Designing a minibinder against a Paenibacillaceae methyltransferase domain-containing protein

The target is a methyltransferase domain-containing protein from Paenibacillaceae.

Target sequence: MRPTVAAVLVRISQPSKNDVCYDPFCGSGTIPDERAHLPARRILASDIDEGAVMVAEVNCRDSVVVFHADARKTPSQSESVDIIISNPPWNKQIAVGDVRALYAEFMAEAARILKPHGRIVLLTDCHEEITAASTENGLRLYERHSLSLHGLHPKVYELRKEISS

Starting binder sequence: SKEEMQEIRFAIMRYYFGLTDELAKKYPYDEYSTYEGSENYLTEEEAKEAEKKYDKEHKKIIKEEKKALKALKKKYSN

A model of the two together, with the target as the first chain:
Amino acid sequence: MRPTVAAVLVRISQPSKNDVCYDPFCGSGTIPDERAHLPARRILASDIDEGAVMVAEVNCRDSVVVFHADARKTPSQSESVDIIISNPPWNKQIAVGDVRALYAEFMAEAARILKPHGRIVLLTDCHEEITAASTENGLRLYERHSLSLHGLHPKVYELRKEISS
Amino acid sequence: SKEEMQEIRFAIMRYYFGLTDELAKKYPYDEYSTYEGSENYLTEEEAKEAEKKYDKEHKKIIKEEKKALKALKKKYSN
Repeated sequence: MRPTVAAVLVRISQPSKNDVCYDPFCGSGTIPDERAHLPARRILASDIDEGAVMVAEVNCRDSVVVFHADARKTPSQSESVDIIISNPPWNKQIAVGDVRALYAEFMAEAARILKPHGRIVLLTDCHEEITAASTENGLRLYERHSLSLHGLHPKVYELRKEISS
Repeated sequence: SKEEMQEIRFAIMRYYFGLTDELAKKYPYDEYSTYEGSENYLTEEEAKEAEKKYDKEHKKIIKEEKKALKALKKKYSN
């Protein structure tokens, strides 16, 4: 991921210095490193691939805590995270199997760990999978930005718990 | 085992998460008031000094967490 795309995701997240921020599909760490240019209470970064974790540990600023974890079963306590900013796998770009099941299970875990007013900002081209996952987990889905990257048409989505005004 | 190492890793992370929460309570620096006579009144210089103290302690907490996680990984790598 280019730092400029990561900067767009961070800006859309409306960063606050009191945020507990988490990227559970961190890859080489571009998103959490970009977030770390701004103050935060915590910046967490994880990936299921230990090789990716090693790269992210080298790439990320000192304020980022990088660790190995499955995004479907994280170390975070319920209602402890303010913002999830991530680029989860698209279609069959990685050996994950069923992308639909991954999005559903990730979204269930995301809904658990988010604070009541927490939010999720995702970059993905898996439009059907994210729509289904948000509905199944009682999250309201907003389309915030559309991109054209190498013949693909990903969108930046924001998700929030359905605690509306 | 891998499961035991993961449980210990997560326990370490929860402990240090608690330390950052307590630090935020000790230095709620973004809630300082510049209105003279308020309970949380600070001059601009005092507010900046409080933020600096928070940042120094916060950086130390994160550094100790990363050191503990690295020590755990070394103990259980093959």

All structures and effects on binding described here come from computation, not from laboratory measurement.

1. F17Y is predicted to diminish binding, so the starting design remains the baseline. Phe17, in the binder's first helix, rests against target Val20 and Arg42. Tyrosine adds only a hydroxyl, yet the variant cannot be placed reliably on the target. The site may lack room for a longer aromatic side chain.

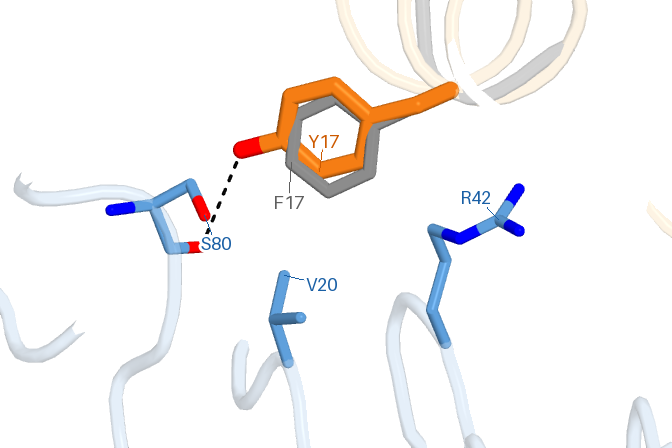
F17Y beside target Val20, Arg42 and Ser80, with the old side chain gray, the new one orange and target residues blue. Only one of the repeated predictions is pictured each time, with dashes for its possible hydrogen bonds; some don't hold up in repeat predictions, and the text doesn't count them.

2. With F10P, predicted binding is reduced, and the edit is dropped. Binder Phe10 lies against Ala69 and Pro75 in a target loop, while the proline variant has no dependable placement. Proline removes the aromatic ring and a backbone hydrogen-bond donor, so it probably disturbs both the contact and the first helix.

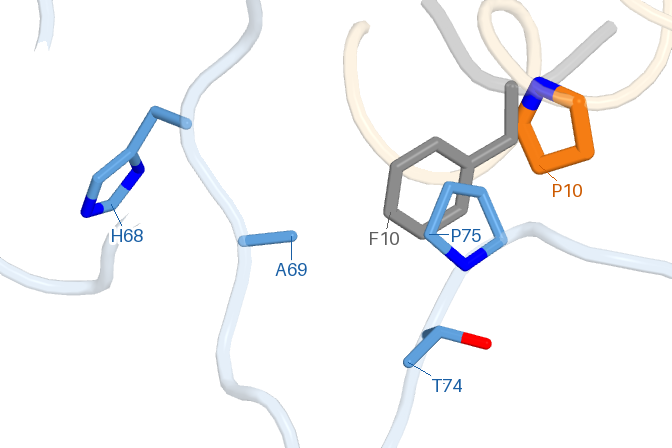
F10P near target His68, Ala69, Thr74 and Pro75.

3. Q6S is predicted to destabilize the complex and is not kept. Gln6, early in the binder's first helix, hydrogen-bonds to the backbone of target His68. Serine is also polar but may be too short to reach the target, although the modelled arrangement is too uncertain to confirm this.

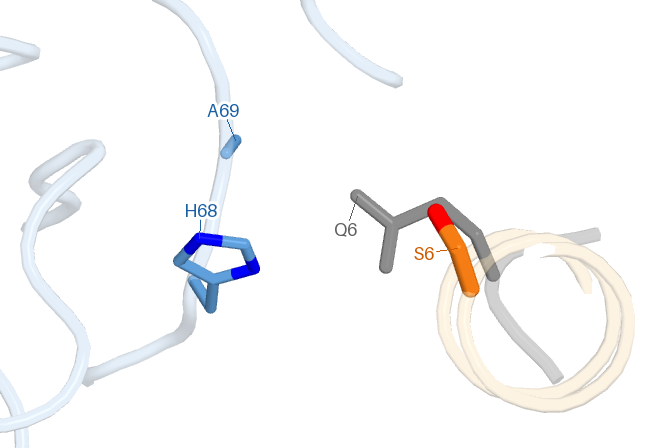
Q6S alongside target His68 and Ala69.

4. T20I is predicted to boost binding greatly and becomes the baseline. In the first helix, Thr20 touches target Arg42, whereas Ile20 leans on Arg41. A larger nonpolar side chain plausibly suits the hydrocarbon stem of arginine. Elsewhere, binder Met13 gains a backbone hydrogen bond to target Arg42 and trades Pro75 for Val65, and binder Tyr29 hydrogen-bonds to target Asn18. Binder Ile62 and Glu65 lose contact with target Val65.

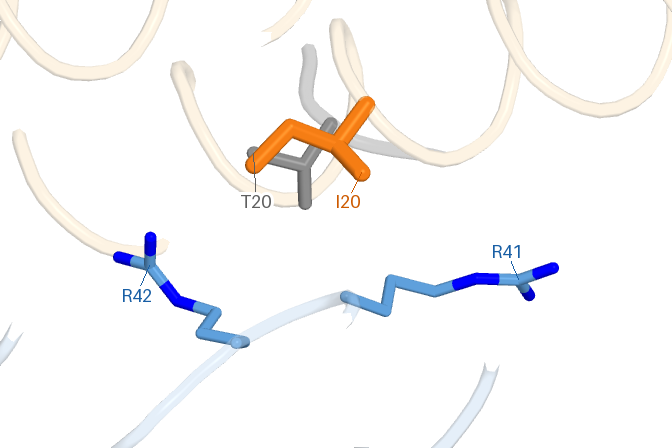
T20I next to target Arg41 and Arg42.

5. H58M sharply reduces predicted binding, and the baseline stands. His58, in the binder's second helix, hydrogen-bonds to the backbone of target Arg41. Methionine offers no equivalent polar group, and the variant finds no convincing position on the target. This bond may therefore help to anchor the second helix.

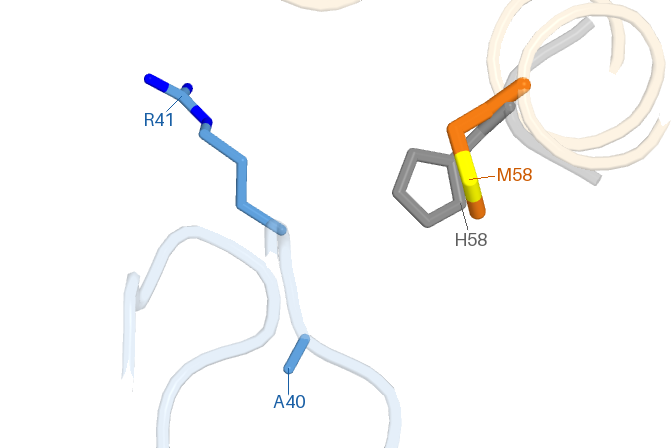
H58M laid onto the earlier design's pose, near target Ala40 and Arg41.

6. Q6E/D55A is predicted to destabilize the complex strongly and is discarded. In the baseline, binder Gln6 bonds to the backbone of target His68, and Asp55 in the second helix forms a salt bridge with target Lys17. Glutamate lacks the amide donor of glutamine, and alanine has no charge. Either loss could matter, and the variant's uncertain structure does not distinguish them.

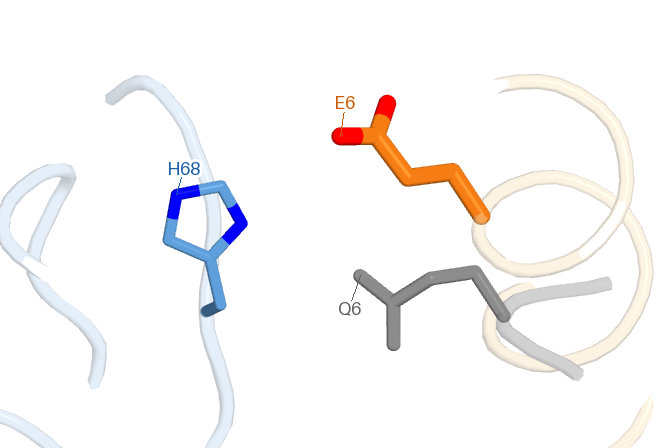
The Q6E edit beside target His68.

7. F17H improves predicted binding and joins T20I in the baseline. Binder His17 retains the contacts of phenylalanine with target Val20 and Arg42. Binder Arg9 gains contact with target Phe67, while binder Met13 loses its backbone bond to Arg42. A compact, more polar ring may suit this partly charged site better than phenylalanine or the longer tyrosine, though the contacts alone do not explain the gain.

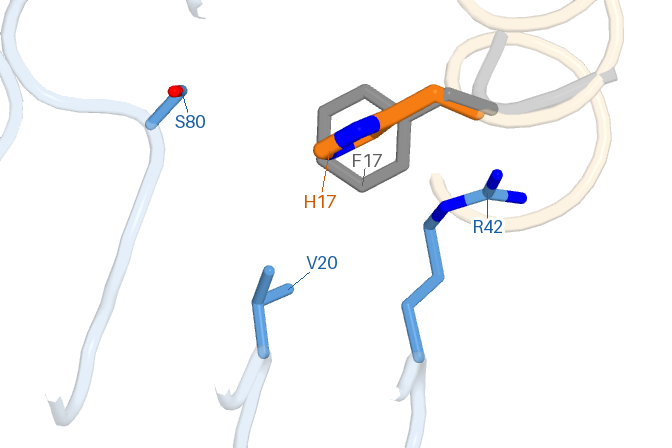
F17H among target Val20, Arg42 and Ser80.

8. For F10L/D21Y, predicted binding is much reduced, and neither edit is retained. Both lie in the first helix, where Phe10 meets target Phe67 and Pro75 and binder Asp21 pairs with target Arg41. The variant gives up a broad ring and a complementary charge together. Its placement is unreliable, and the cost cannot be assigned to one edit.

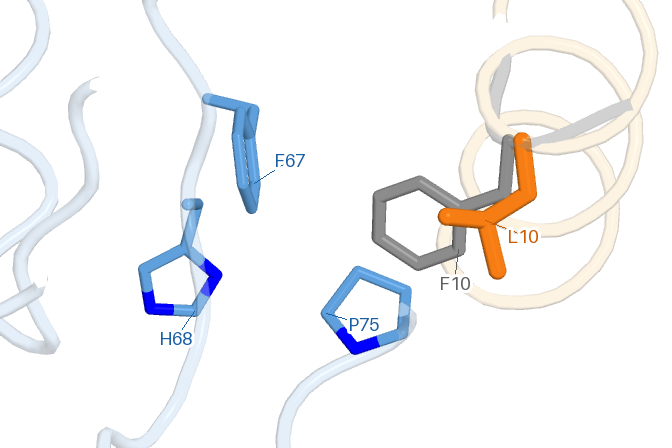
F10L superimposed on the earlier design's pose, with target Phe67, His68 and Pro75.

9. Q6R/E65L is predicted to diminish binding severely, leaving the baseline as it is. Binder Gln6 bonds to the backbone of target His68, and Glu65 in the second helix makes a salt bridge with target Arg42. No trustworthy complex emerges for the variant. Leucine cannot preserve the charge pair and arginine may fit poorly at position 6, but their effects are not separated.

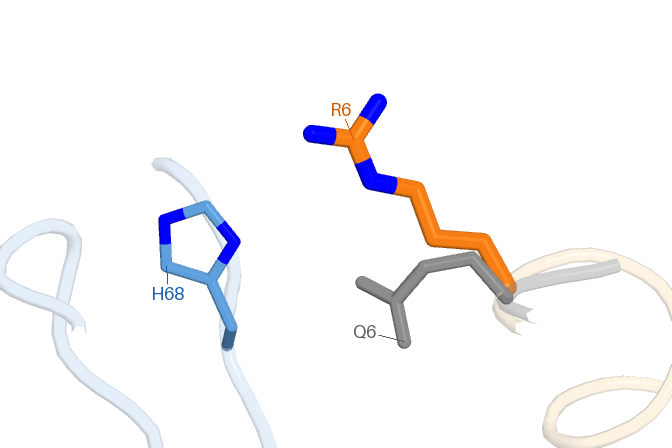
Q6R overlaid on the earlier design's pose, beside target His68.

10. E65L/K66T also brings a large reduction in predicted binding and is rejected. These second-helix edits replace the acidic partner of target Arg42 and a lysine that lies against target Asp62. The new contacts cannot be established. Both variants containing E65L fare badly, which suggests that the salt bridge matters, although neither tests it alone.

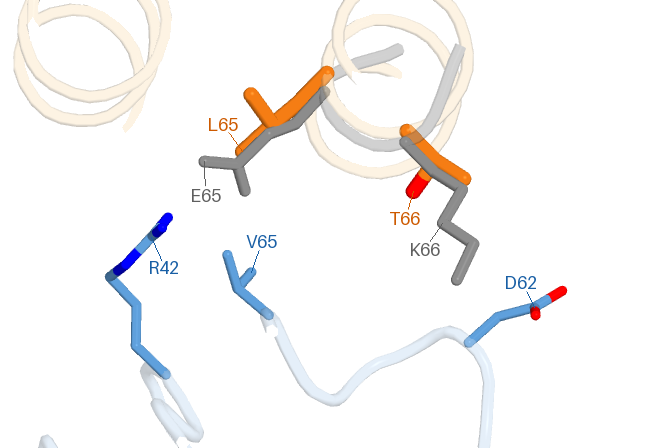
E65L/K66T laid onto the earlier design's pose, with target Arg42, Asp62 and Val65.

11. H17D/E51D is predicted to destabilize the complex markedly and is set aside. Binder Asp17 forms a salt bridge with target Arg42 in place of the ring's contacts with Val20 and Arg42. In the second helix, Asp51 preserves the bridge that Glu51 makes to target Lys17. Binder Met13 regains its backbone bond, but binder Tyr29 and Tyr54 lose target Asn18 and Lys17, respectively. A new charge pair may be poor compensation for ring packing, though E51D could share the blame.

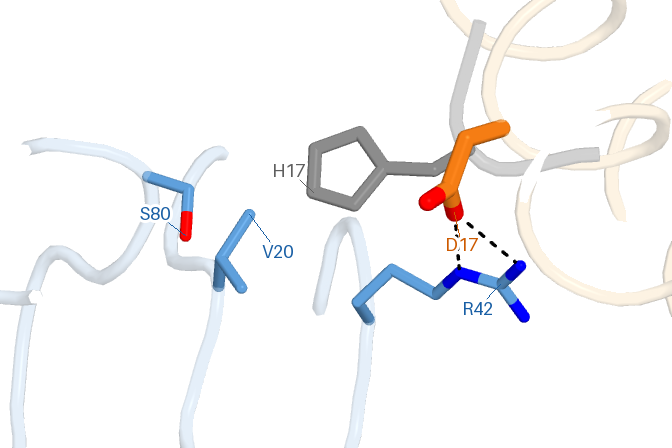
The H17D edit with target Val20, Arg42 and Ser80.

12. R9K/Y16R greatly diminishes predicted binding and is not adopted. In the first helix, Arg9 forms a salt bridge with target Glu57, bonds to the backbone of Val66 and touches Phe67, while binder Tyr16 only grazes target Arg42. Lysine may not reproduce that network, and Arg16 would bring positive charge near Arg42. Both explanations are tentative because the variant's binding geometry is unresolved.

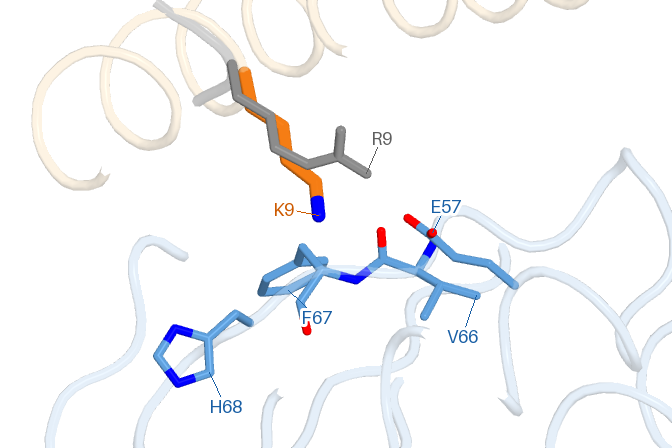
R9K superimposed on the earlier design's pose, near target Glu57, Val66, Phe67 and His68.

13. I62L/K66H leaves predicted binding essentially unchanged, so the baseline is retained. In the second helix, Leu62 makes lighter contact with target Ser63 than Ile62 does, while His66 stays against target Asp62 and adds a hydrogen bond to its backbone. Binder His58 gains packing against target Arg41, but binder Asp21 loses its salt bridge there and binder Tyr54 leaves target Lys17. The gains and losses may cancel.

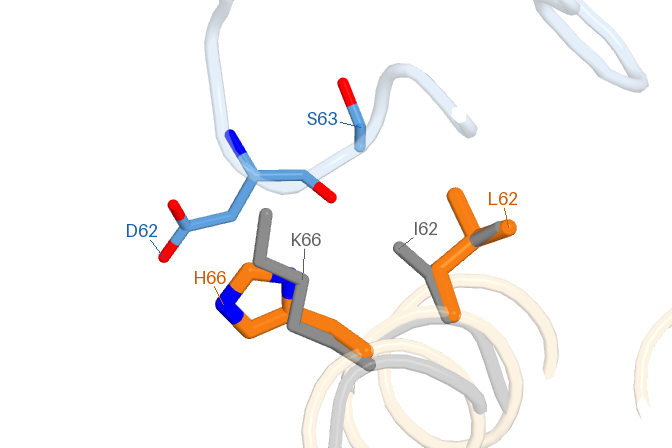
I62L/K66H beside target Asp62 and Ser63.

14. R9L/R14N is predicted to stabilize the complex, and both first-helix edits enter the baseline. Leu9 keeps contact with target Phe67 but gives up the polar links to Glu57 and Val66. Binder Asn14 touches target Gln77, as Arg14 does, and adds a hydrogen bond to the Pro75 backbone. Binder Phe10 and Met13 shift from target Phe67 and Val65 toward Lys73, Thr74 and Pro75, and binder Gln6 loses its bond to His68. Closer engagement of this target loop may explain the gain, which neither edit can claim alone.

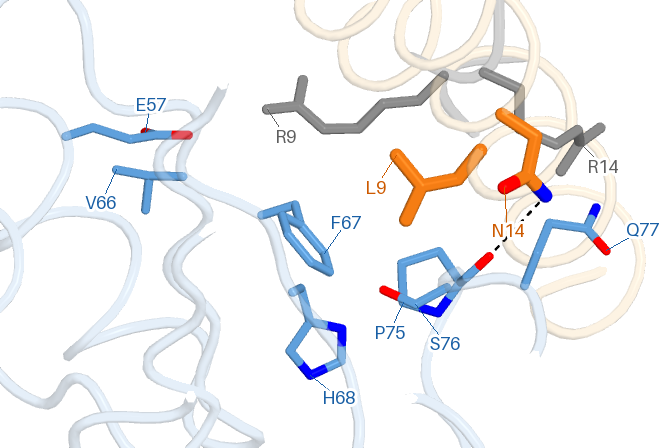
R9L/R14N with target Glu57, Val66, Phe67, Pro75 and Gln77.

15. Predicted binding is reduced by I62K, which is dropped. Binder Ile62 sits against target Ser63, whereas lysine merely brushes it. Binder Gln6, Phe10 and Met13 also revert to their previous contacts with target His68, Phe67 and Val65, at the expense of those from Lys73 to Pro75. A branched, nonpolar residue at position 62 may help to seat both helices.

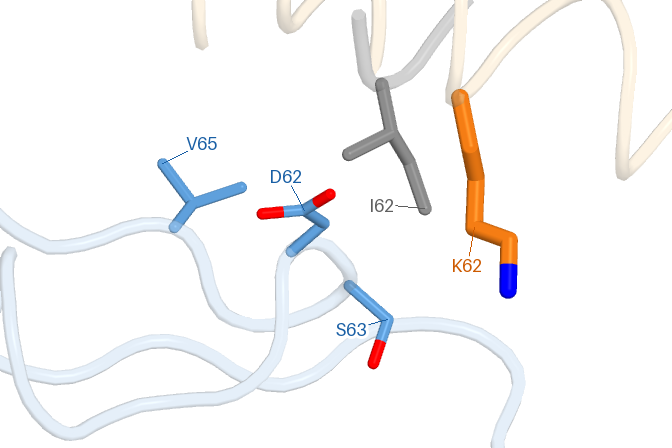
I62K near target Asp62, Ser63 and Val65.

16. F10V/Y54E is predicted to diminish binding and is not carried forward. Binder Phe10 spans target Lys73, Thr74 and Pro75, but valine reaches only Pro75. In the second helix, Tyr54 skims target Arg41, and Glu54 has no lasting partner. Binder Gln6, Leu9 and Met13 find new contacts, yet Asn14 loses its bond to target Pro75 and His17 loses its packing against target Val20 and Arg42. These indirect losses may contribute to the decline.

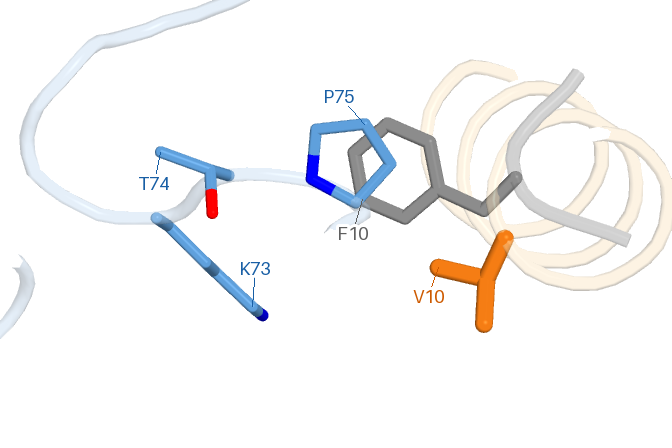
The F10V edit beside target Lys73, Thr74 and Pro75.

17. With F10I/Y54F, predicted binding is about the same, and the baseline stays. Binder Ile10 likewise reaches only target Pro75, Phe54 has no persistent contact, and Asn14 loses its bond. Binder Leu9 and Met13 gain contacts with target Pro75 and Leu44, respectively. Here binder His17 leaves target Val20 but stays against Arg42 and hydrogen-bonds to it. That interaction, the greater bulk of isoleucine or the uncharged residue at position 54 could explain the difference from F10V/Y54E.

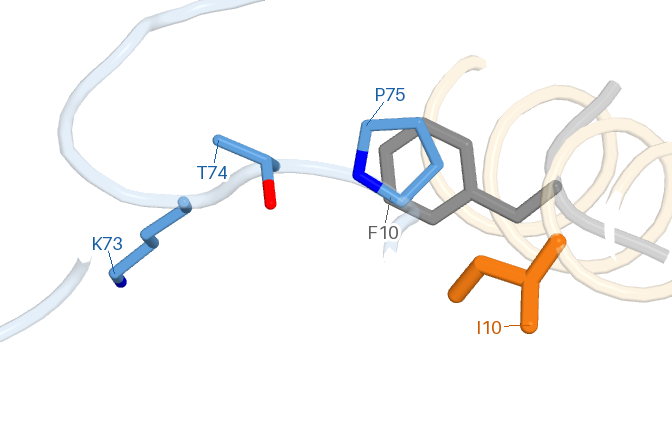
The F10I edit beside target Lys73, Thr74 and Pro75.

18. M5Y/M13V is predicted to boost binding, and both first-helix edits are kept. Met5 has no steady partner, whereas Tyr5 hydrogen-bonds to the backbone of target His68. Binder Val13 preserves its backbone bond to target Arg42 and its contact with Pro75, but no longer reaches Phe67. Binder Gln6 now rests against target Lys73 and hydrogen-bonds to it. The added polar contacts plausibly help, although the share of each edit is unknown.

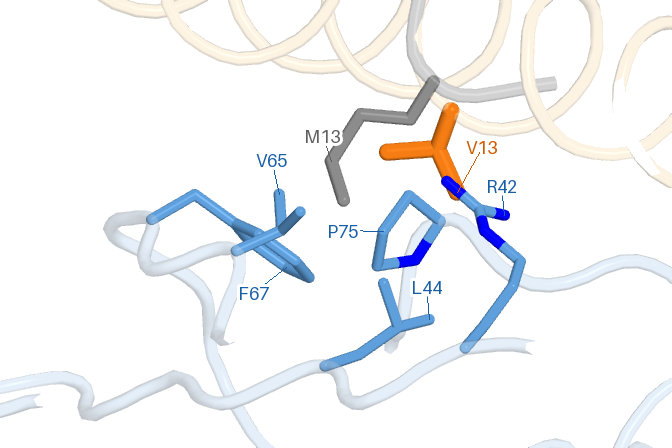
The M13V edit amid target Arg42, Leu44, Val65, Phe67 and Pro75.

The best design overall carries M5Y/R9L/M13V/R14N/F17H/T20I. Its predicted binding is greatly improved over the start, and its interface is modelled with confidence.

Final binder sequence: SKEEYQEILFAIVNYYHGLIDELAKKYPYDEYSTYEGSENYLTEEEAKEAEKKYDKEHKKIIKEEKKALKALKKKYSN

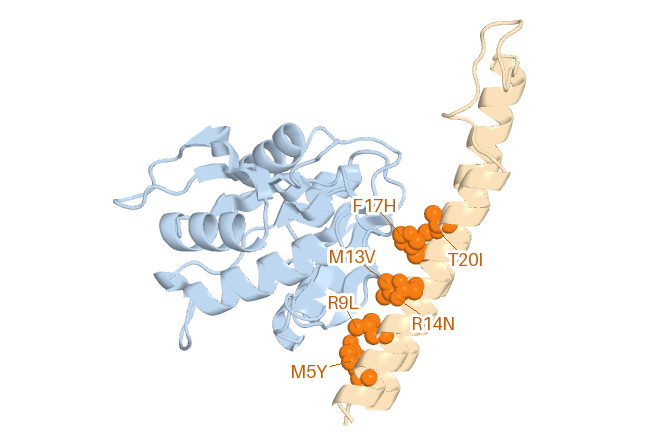
The whole final complex, with the target pale blue, the binder pale orange and side chains that differ from the start as orange spheres.

The predictions favor a first helix that presents nonpolar side chains at positions 9, 10 and 13 to the target surface around Phe67 and Pro75. Hydrogen-bonding residues flank this patch: binder Tyr5, Gln6 and Asn14 reach target His68, Lys73 and the backbone of Pro75 and Gln77, respectively. The clearest individual preferences are a compact histidine ring at position 17, against target Val20 and Arg42, and isoleucine at position 20, against Arg41 and Arg42. Binder Asp21 and Glu65 complement the charges of those arginines. On the second helix, the predictions favor a hydrogen-bonding histidine at position 58 and a branched, nonpolar residue at position 62. Binder Lys66, Leu69 and Lys73 complete the modelled interface, at the target backbone of Asp62 and Val64, at Phe67 and at Glu57, respectively.

The predictions disfavor serine at binder position 6, proline at 10, tyrosine at 17, methionine at 58 and lysine at 62. With less certainty, because the evidence comes from paired edits, they also argue against removing the charge at position 65 or exchanging the ring at position 17 for an acid, even one that forms a salt bridge.